Our target is arsenate reductase from Pseudomonadota, an enzyme that reduces arsenate to arsenite. The site we're looking at is a largely hydrophobic patch of strands and one helix, bordered by loops and a few charged side chains.

Here is the target: MDVIIYHNPQCGTSRNTLAMIRNAGVEPHVIEYLKCPPSRALLIDLIRRAGLTPRQVLREKGTPYHELGLADPALSDDALVDAMMAHPILINRPLVVSPKGVRLCRPSERVLDLLPPQQGEFRKEDGERVVDADGRQVSPQPVTAQPAAT

And here is the starting design, a 70-residue minibinder: MSLEEILEELRERFKLTEEQYRAFKIVVTARYRGEVEYFEIQYNTITDHLKIHMPELFRRVMASYEELVR

Structure prediction before any mutation:
């Protein structure tokens, strides 16, 4: 199965997503989109295939989002895409491409439906268990971990 | 030539890194098997990356691929 991830290694969500891909027995093609962004046309196609709008893909925290005036709801989709092309940090992450679809994997568990079965337990870097020893997703959890074994 | 022999020749000739080899393996496999439309989005994603960020390498590898399959 050929899986491609637009990865930011400084992002915990992106790292957890990559690790879940590998826990399915898949070595993905890793594109560090901050160094190697997609073309404009491909970015538009990926956003559409993910079932999102350009505004839904915009990253606010840790970016020049406010300085660039991107909070203005009157901005066109083309203006938002132009901003993402000029400032790849504005592209939210990770976008994952697989034969099963294209998805913005926030939270990282959204990647599981794009993959073969998990090959054992998976825990996020913060220790939160996402997949049990049988390869099954445990119930989604809030940011603060809760016992799933009730 | 078999797909495996073509891939090894391309890897050796162009000294592909592991990352480059994995990318070209997707592209070459899809073309060799006539499956480009079946894997359209993955094919387009990888070729987009190669064409934009390694255009000379992409051009030369694919030209050599076409020579090897004749």
């Amino acid at each position: 199965m050929d899986v491609i991830i637009y990865h930011n290694p400084q992002c915990g969500t992106s790292r957890n997503t990559l690790a879940m891909i590998r826990n399915a027995g898949v070595e993905p093609h890793v594109i560090e989109y901050l160094k190697c962004p997609p073309s404009r046309a491909l970015l538009i196609d990926l956003i559409r295939r993910a079932g999102l709008t350009p505004r839904q893909v915009l990253r606010e925290k840790g970016t020049p989002y406010h300085e660039l005036g991107l909070a203005d709801p009157a901005l066109s989709d083309d203006a938002l895409v132009d901003a993402m092309m000029a400032h790849p940090i504005l592209i939210n992450r990770p976008l994952v491409v697989s034969p099963k679809g294209v998805r913005l994997c926030r939270p990282s568990e959204r990647v599981l439906d794009l993959l073969p079965p998990q090959q054992g337990e998976f825990r996020k870097e913060d220790g939160e268990r996402v997949v049990d020893a049988d390869g099954r997703q445990v119930s989604p959890q809030p940011v603060t971990a809760q016992p799933a074994a009730t | 030539m078999s797909l495996e022999e073509i891939l090894e020749e391309l890897r050796e000739r162009f000294k592909l890194t592991e990352e480059q080899y994995r990318a070209f393996k997707i592209v070459v496999t899809a073309r060799y098997r006539g499956e480009v439309e079946y894997f359209e989005i993955q094919y387009n994603t990888i070729t987009d990356h190669l064409k934009i960020h390694m255009p000379e390498l992409f051009r030369r590898v694919m030209a050599s691929y076409e020579e090897l399959v004749r």

Every structure and binding effect that follows is computed rather than measured. Each mutant is compared with the template, meaning the best design so far.

We begin with R22H, D48S and H53D together. Binder Arg22 lies against target Glu27, Asp48 hydrogen-bonds to target Ser39 and touches Leu42, and His53 meets target Cys36 and Pro37. Introduce these substitutions and what you get is a steep decline in predicted binding. No reliable complex emerges, so we can't apportion blame.

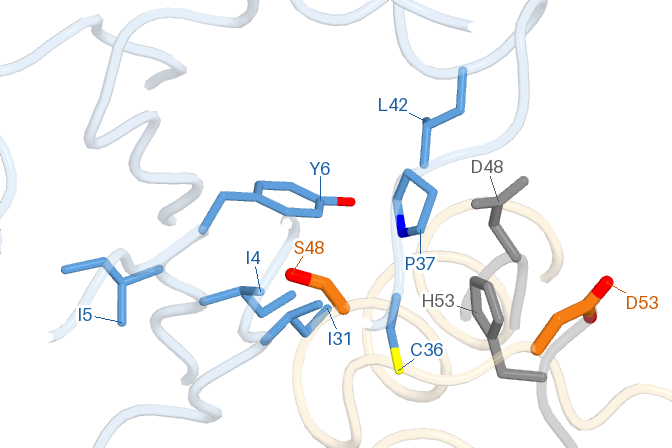
D48S and H53D, overlaid on the template's pose near target Cys36, Pro37 and Leu42, with old side chains gray, new ones orange and target residues blue. Only one of the repeated predictions is pictured each time, with dashes for its possible hydrogen bonds; the discussion ignores those that don't recur across predictions.

Next, R22H comes with I26N and H49I. Besides Arg22's contact, Ile26 touches target Asp2, and His49 rests on target Ile31 and Cys36. Introducing this trio sharply lowers predicted affinity. The binder's placement is uncertain, leaving the individual effects unresolved.

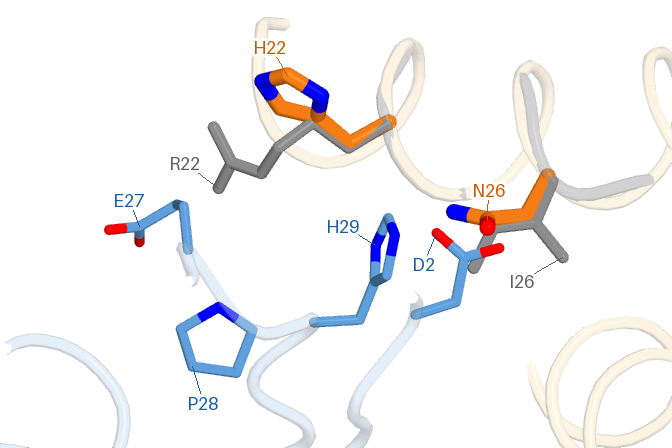
R22H and I26N, overlaid on the template's pose near target Asp2 and Glu27.

Now take A23L, in the binder's second helix, where alanine just grazes target His29. The binder bearing A23L is predicted to stick less well than the template. Leucine makes fuller contact with His29, but Arg22 loses target Glu27, so the added bulk may disturb its neighbor.

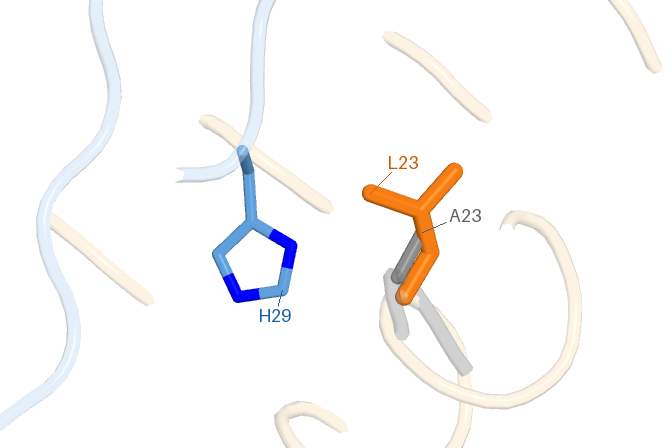
A23L beside target His29.

On the same helix, I26K replaces the isoleucine lying against target Asp2. Here's what it does: it lowers predicted affinity. You might expect a salt bridge, but lysine only brushes target His29, and Arg22 again loses Glu27. Packing probably matters more here than an opposite charge.

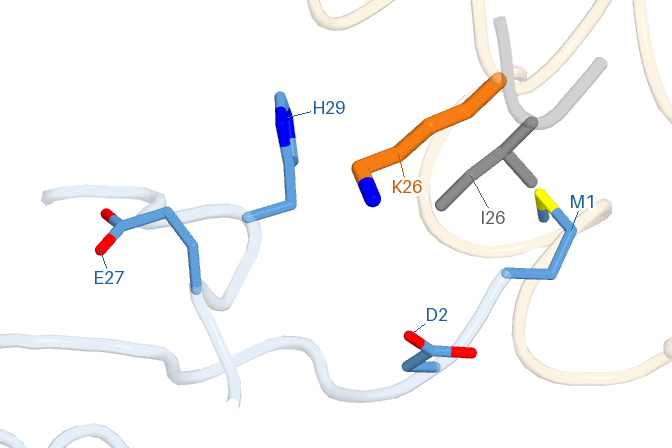
I26K with target Asp2, Glu27 and His29.

Consider R22Q, E40W and T45Y. Arg22 touches target Glu27, Glu40 forms a salt bridge with target Arg49, and Thr45 nestles among target Ile4, Tyr6 and Leu42. The computed binding call is a large loss, with no dependable pose. Tryptophan cannot keep the salt bridge and tyrosine may crowd the patch, but neither effect is isolated.

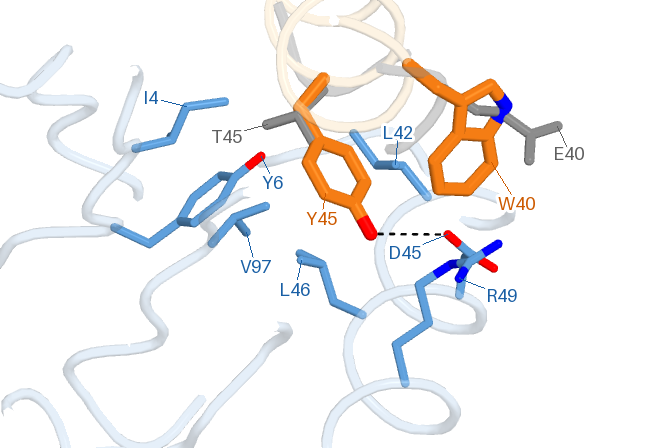
T45Y and E40W with target Ile4, Tyr6, Leu42 and Arg49.

I41R changes a third-helix isoleucine that sits against target Leu46, Arg49 and Val97. The predicted verdict: a heavy loss. The model cannot place this mutant with confidence, plausibly because a positive charge now faces hydrophobic residues and another arginine.

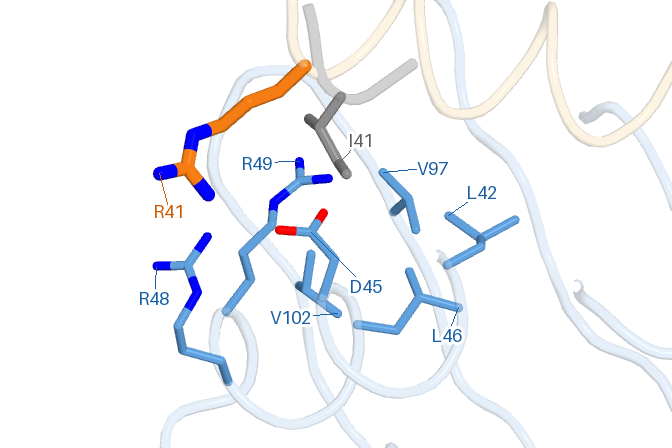
I41R among target Leu46, Arg49 and Val97.

D48Y replaces the aspartate that touches target Leu42 and hydrogen-bonds to both the backbone and side chain of Ser39. Introduce it and you get a large drop in predicted binding. Tyrosine lies against target Pro38, Ser39 and Leu42, but makes neither bond. Binder Gln42 and His49 gain hydrogen bonds elsewhere, which apparently can't compensate.

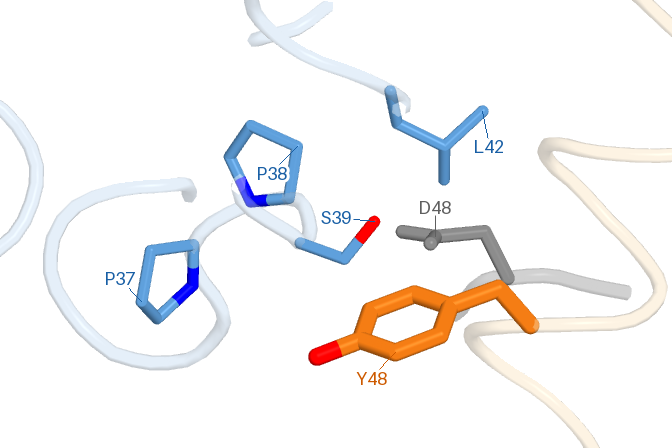
D48Y with target Pro38, Ser39 and Leu42.

What about D48L, putting leucine in place of that same Ser39 partner? Introducing it greatly lowers predicted affinity, and no convincing pose remains. Leucine might suit target Leu42, but its side chain cannot accept hydrogen bonds, which is the likely problem.

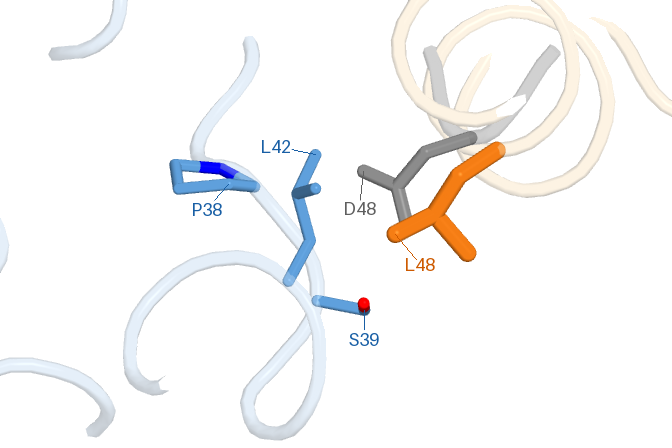
D48L, overlaid on the template's pose near target Pro38, Ser39 and Leu42.

Now we have H53D alone. The histidine touches target Cys36 and hydrogen-bonds to the backbone of Pro37. The binder bearing H53D is predicted to stick better, and it becomes the template. Aspartate keeps Cys36 but gives up the hydrogen bond, while binder Ile52 gains contact with Cys36. Perhaps the helix settles more comfortably against this loop. Notice that the same substitution was in our first mutant: a group's result needn't describe each member.

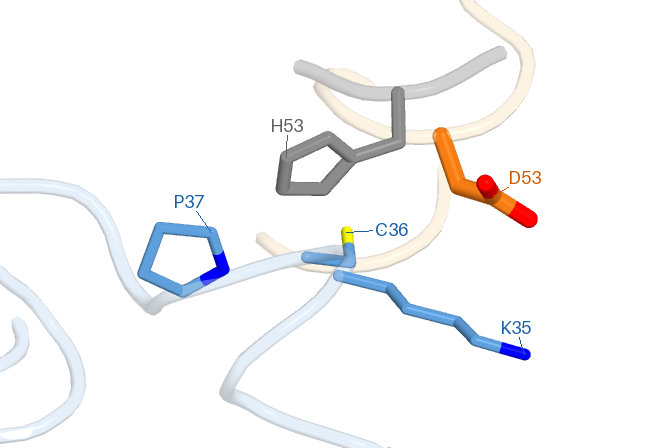
H53D with target Lys35, Cys36 and Pro37.

Next door, I52F replaces an isoleucine now touching target Cys36, Pro38 and Ser39. Here's what that does: it raises predicted affinity, so the template now carries Phe52 and Asp53. The ring lies against target Cys36 and Pro37, and binder His49 gains a hydrogen bond to target His29. Aromatic rings often pair well with proline, which may help here.

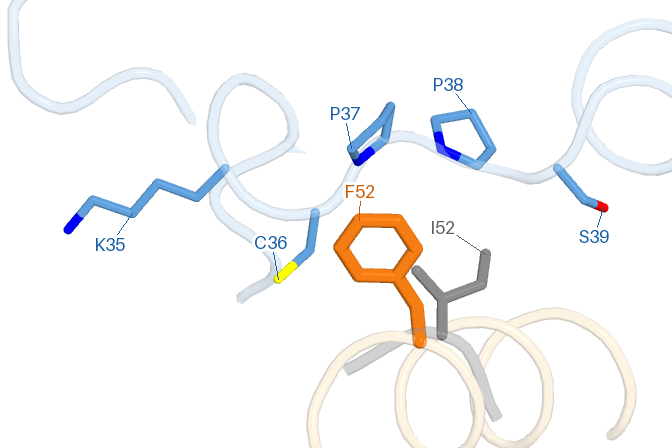
I52F along the target loop from Lys35 to Ser39.

D53H then restores histidine where aspartate touches target Cys36. The computed call is a large loss. Histidine recovers its bond to the Pro37 backbone, but Phe52 shifts from target Cys36 and Pro37 to Pro38, and His49 loses its bond to target His29. The neighboring rings at 52 and 53 may be competing for one stretch of loop.

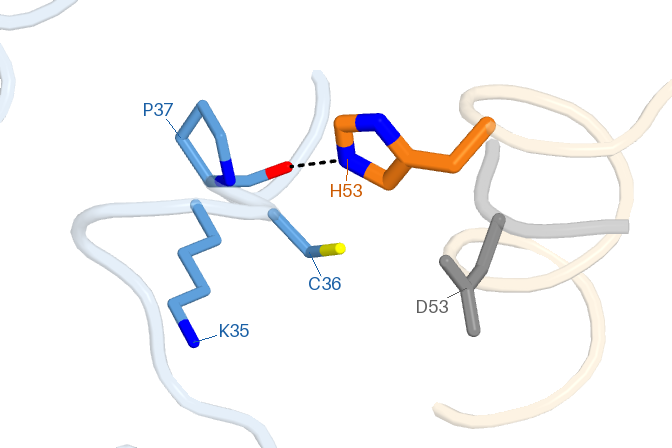
D53H with target Lys35, Cys36 and Pro37.

With D48I we return to the aspartate, still bonded to target Ser39 and touching Leu42. The verdict on predicted binding: a large loss. There's no trustworthy pose to inspect, but isoleucine presumably shares leucine's inability to supply those bonds.

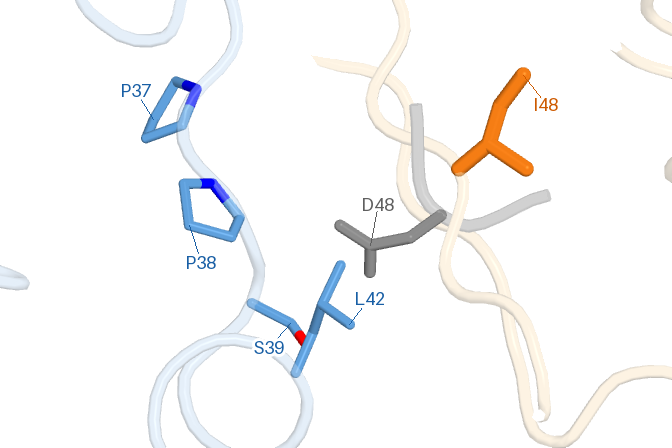
D48I with target Pro38, Ser39 and Leu42.

D48W exchanges the same Ser39 partner for tryptophan. Introduce it and what you get is much weaker predicted binding. Tryptophan covers target Pro38, Ser39 and Leu42 and even hydrogen-bonds to the Pro37 backbone. Yet both Ser39 bonds vanish, and binder Asp53 loses Cys36. A different hydrogen bond seems a poor replacement for that pair.

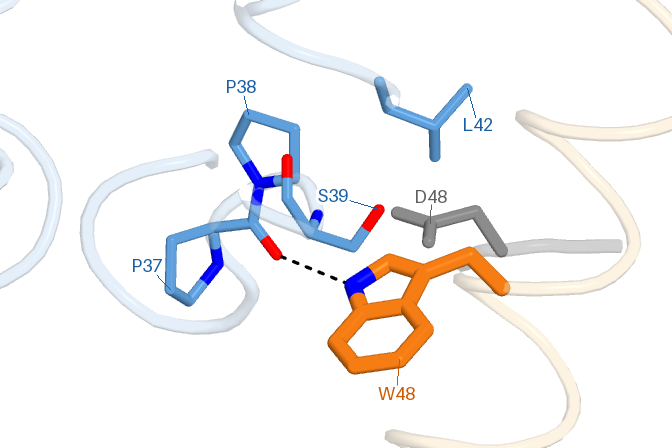
D48W with target Pro37, Pro38, Ser39 and Leu42.

I41A shortens the side chain that meets target Leu46, Arg49 and Val97. Introducing it cuts predicted affinity severely, and the binder has no well-defined placement. Alanine adds no charge, so together with I41R this suggests the position needs hydrophobic bulk.

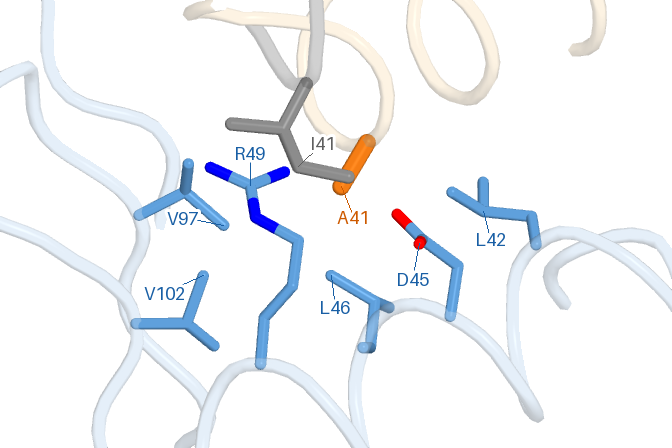
I41A among target Leu46, Arg49 and Val97.

Now combine I26F, F52N and D53H. Ile26 touches target Asp2, Phe52 touches target Cys36 and Pro37, and Asp53 also meets Cys36. The binder bearing all three is predicted to stick better than the template, and takes its place. Phe26 keeps the Asp2 contact, Asn52 scarcely reaches target Ser39, and His53 touches Cys36 and bonds to the Pro37 backbone. Binder Gln42 and Thr45 regain target Pro99 and Leu42 respectively, though His49 loses its bond to His29. A smaller neighbor may leave room for His53, or Phe26 may pack better, but we can't credit any one substitution.

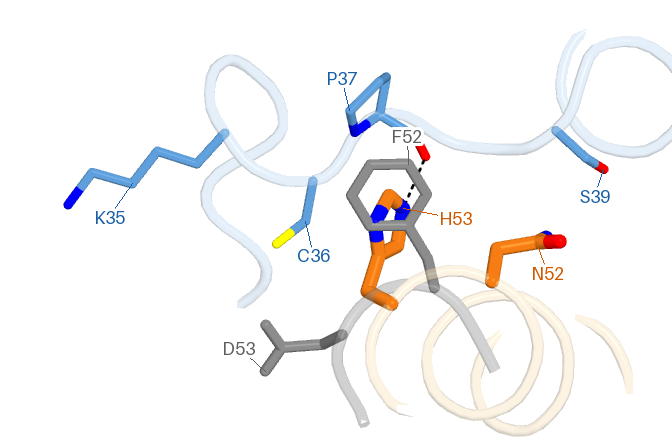
D53H and F52N with target Cys36, Pro37 and Ser39.

I46V trims one carbon from an isoleucine resting on target Ile4 and His29. Here's what it does: it leaves predicted affinity about the same, and the template stays. Valine keeps both contacts, which probably explains the tolerance, and binder Arg22 picks up His29.

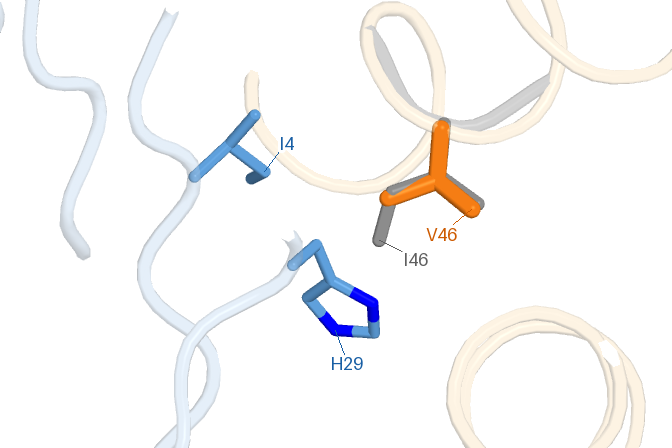
I46V with target Ile4 and His29.

Take F26H, T45F and D48N together. Phe26 touches target Asp2, Thr45 meets target Ile4, Tyr6 and Leu42, and Asp48 bonds to target Ser39. The computed binding call is a large loss, without a credible pose. Crowding at 45 or losing the carboxylate at 48 could contribute, but the three effects can't be separated.

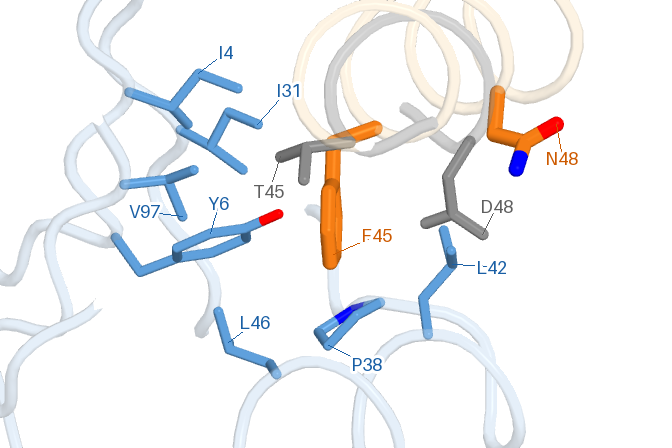
T45F and D48N with target Ile4, Tyr6, Pro38 and Leu42.

So the best design overall is the mutant made with I26F, F52N and D53H. It differs from the start only by I26F and I52N, yet is predicted to bind far better, with a confidently modelled interface.

Here is its sequence: MSLEEILEELRERFKLTEEQYRAFKFVVTARYRGEVEYFEIQYNTITDHLKNHMPELFRRVMASYEELVR

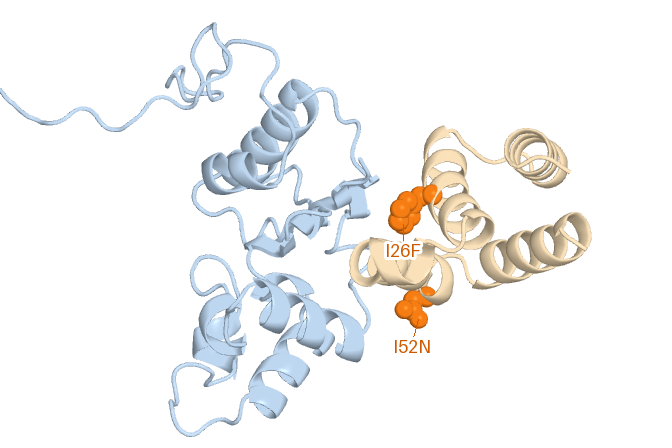
The final complex, with the target pale blue, the binder pale orange and the side chains that differ from the start as orange spheres.

What does this target want? The predictions favor a binder whose third helix carries most of the interface. Above all, they favor isoleucine's hydrophobic bulk at 41, against target Leu46 and Val97, and aspartate at 48, bonding twice to target Ser39. The best design also keeps Glu40 opposite target Arg49, a compact Thr45, and the packing of Gln42 and His49, though none was changed alone. At binder position 46, isoleucine or valine serves.

Along the target's Cys36 loop, the predictions favor choosing binder positions 52 and 53 together: phenylalanine with aspartate, or asparagine with histidine when Phe26 lies against target Asp2. They argue against pairing Phe52 with His53, against leucine at 23 or lysine at 26, against arginine or alanine at 41, and against trading the hydrogen bonds at 48 for hydrophobic surface.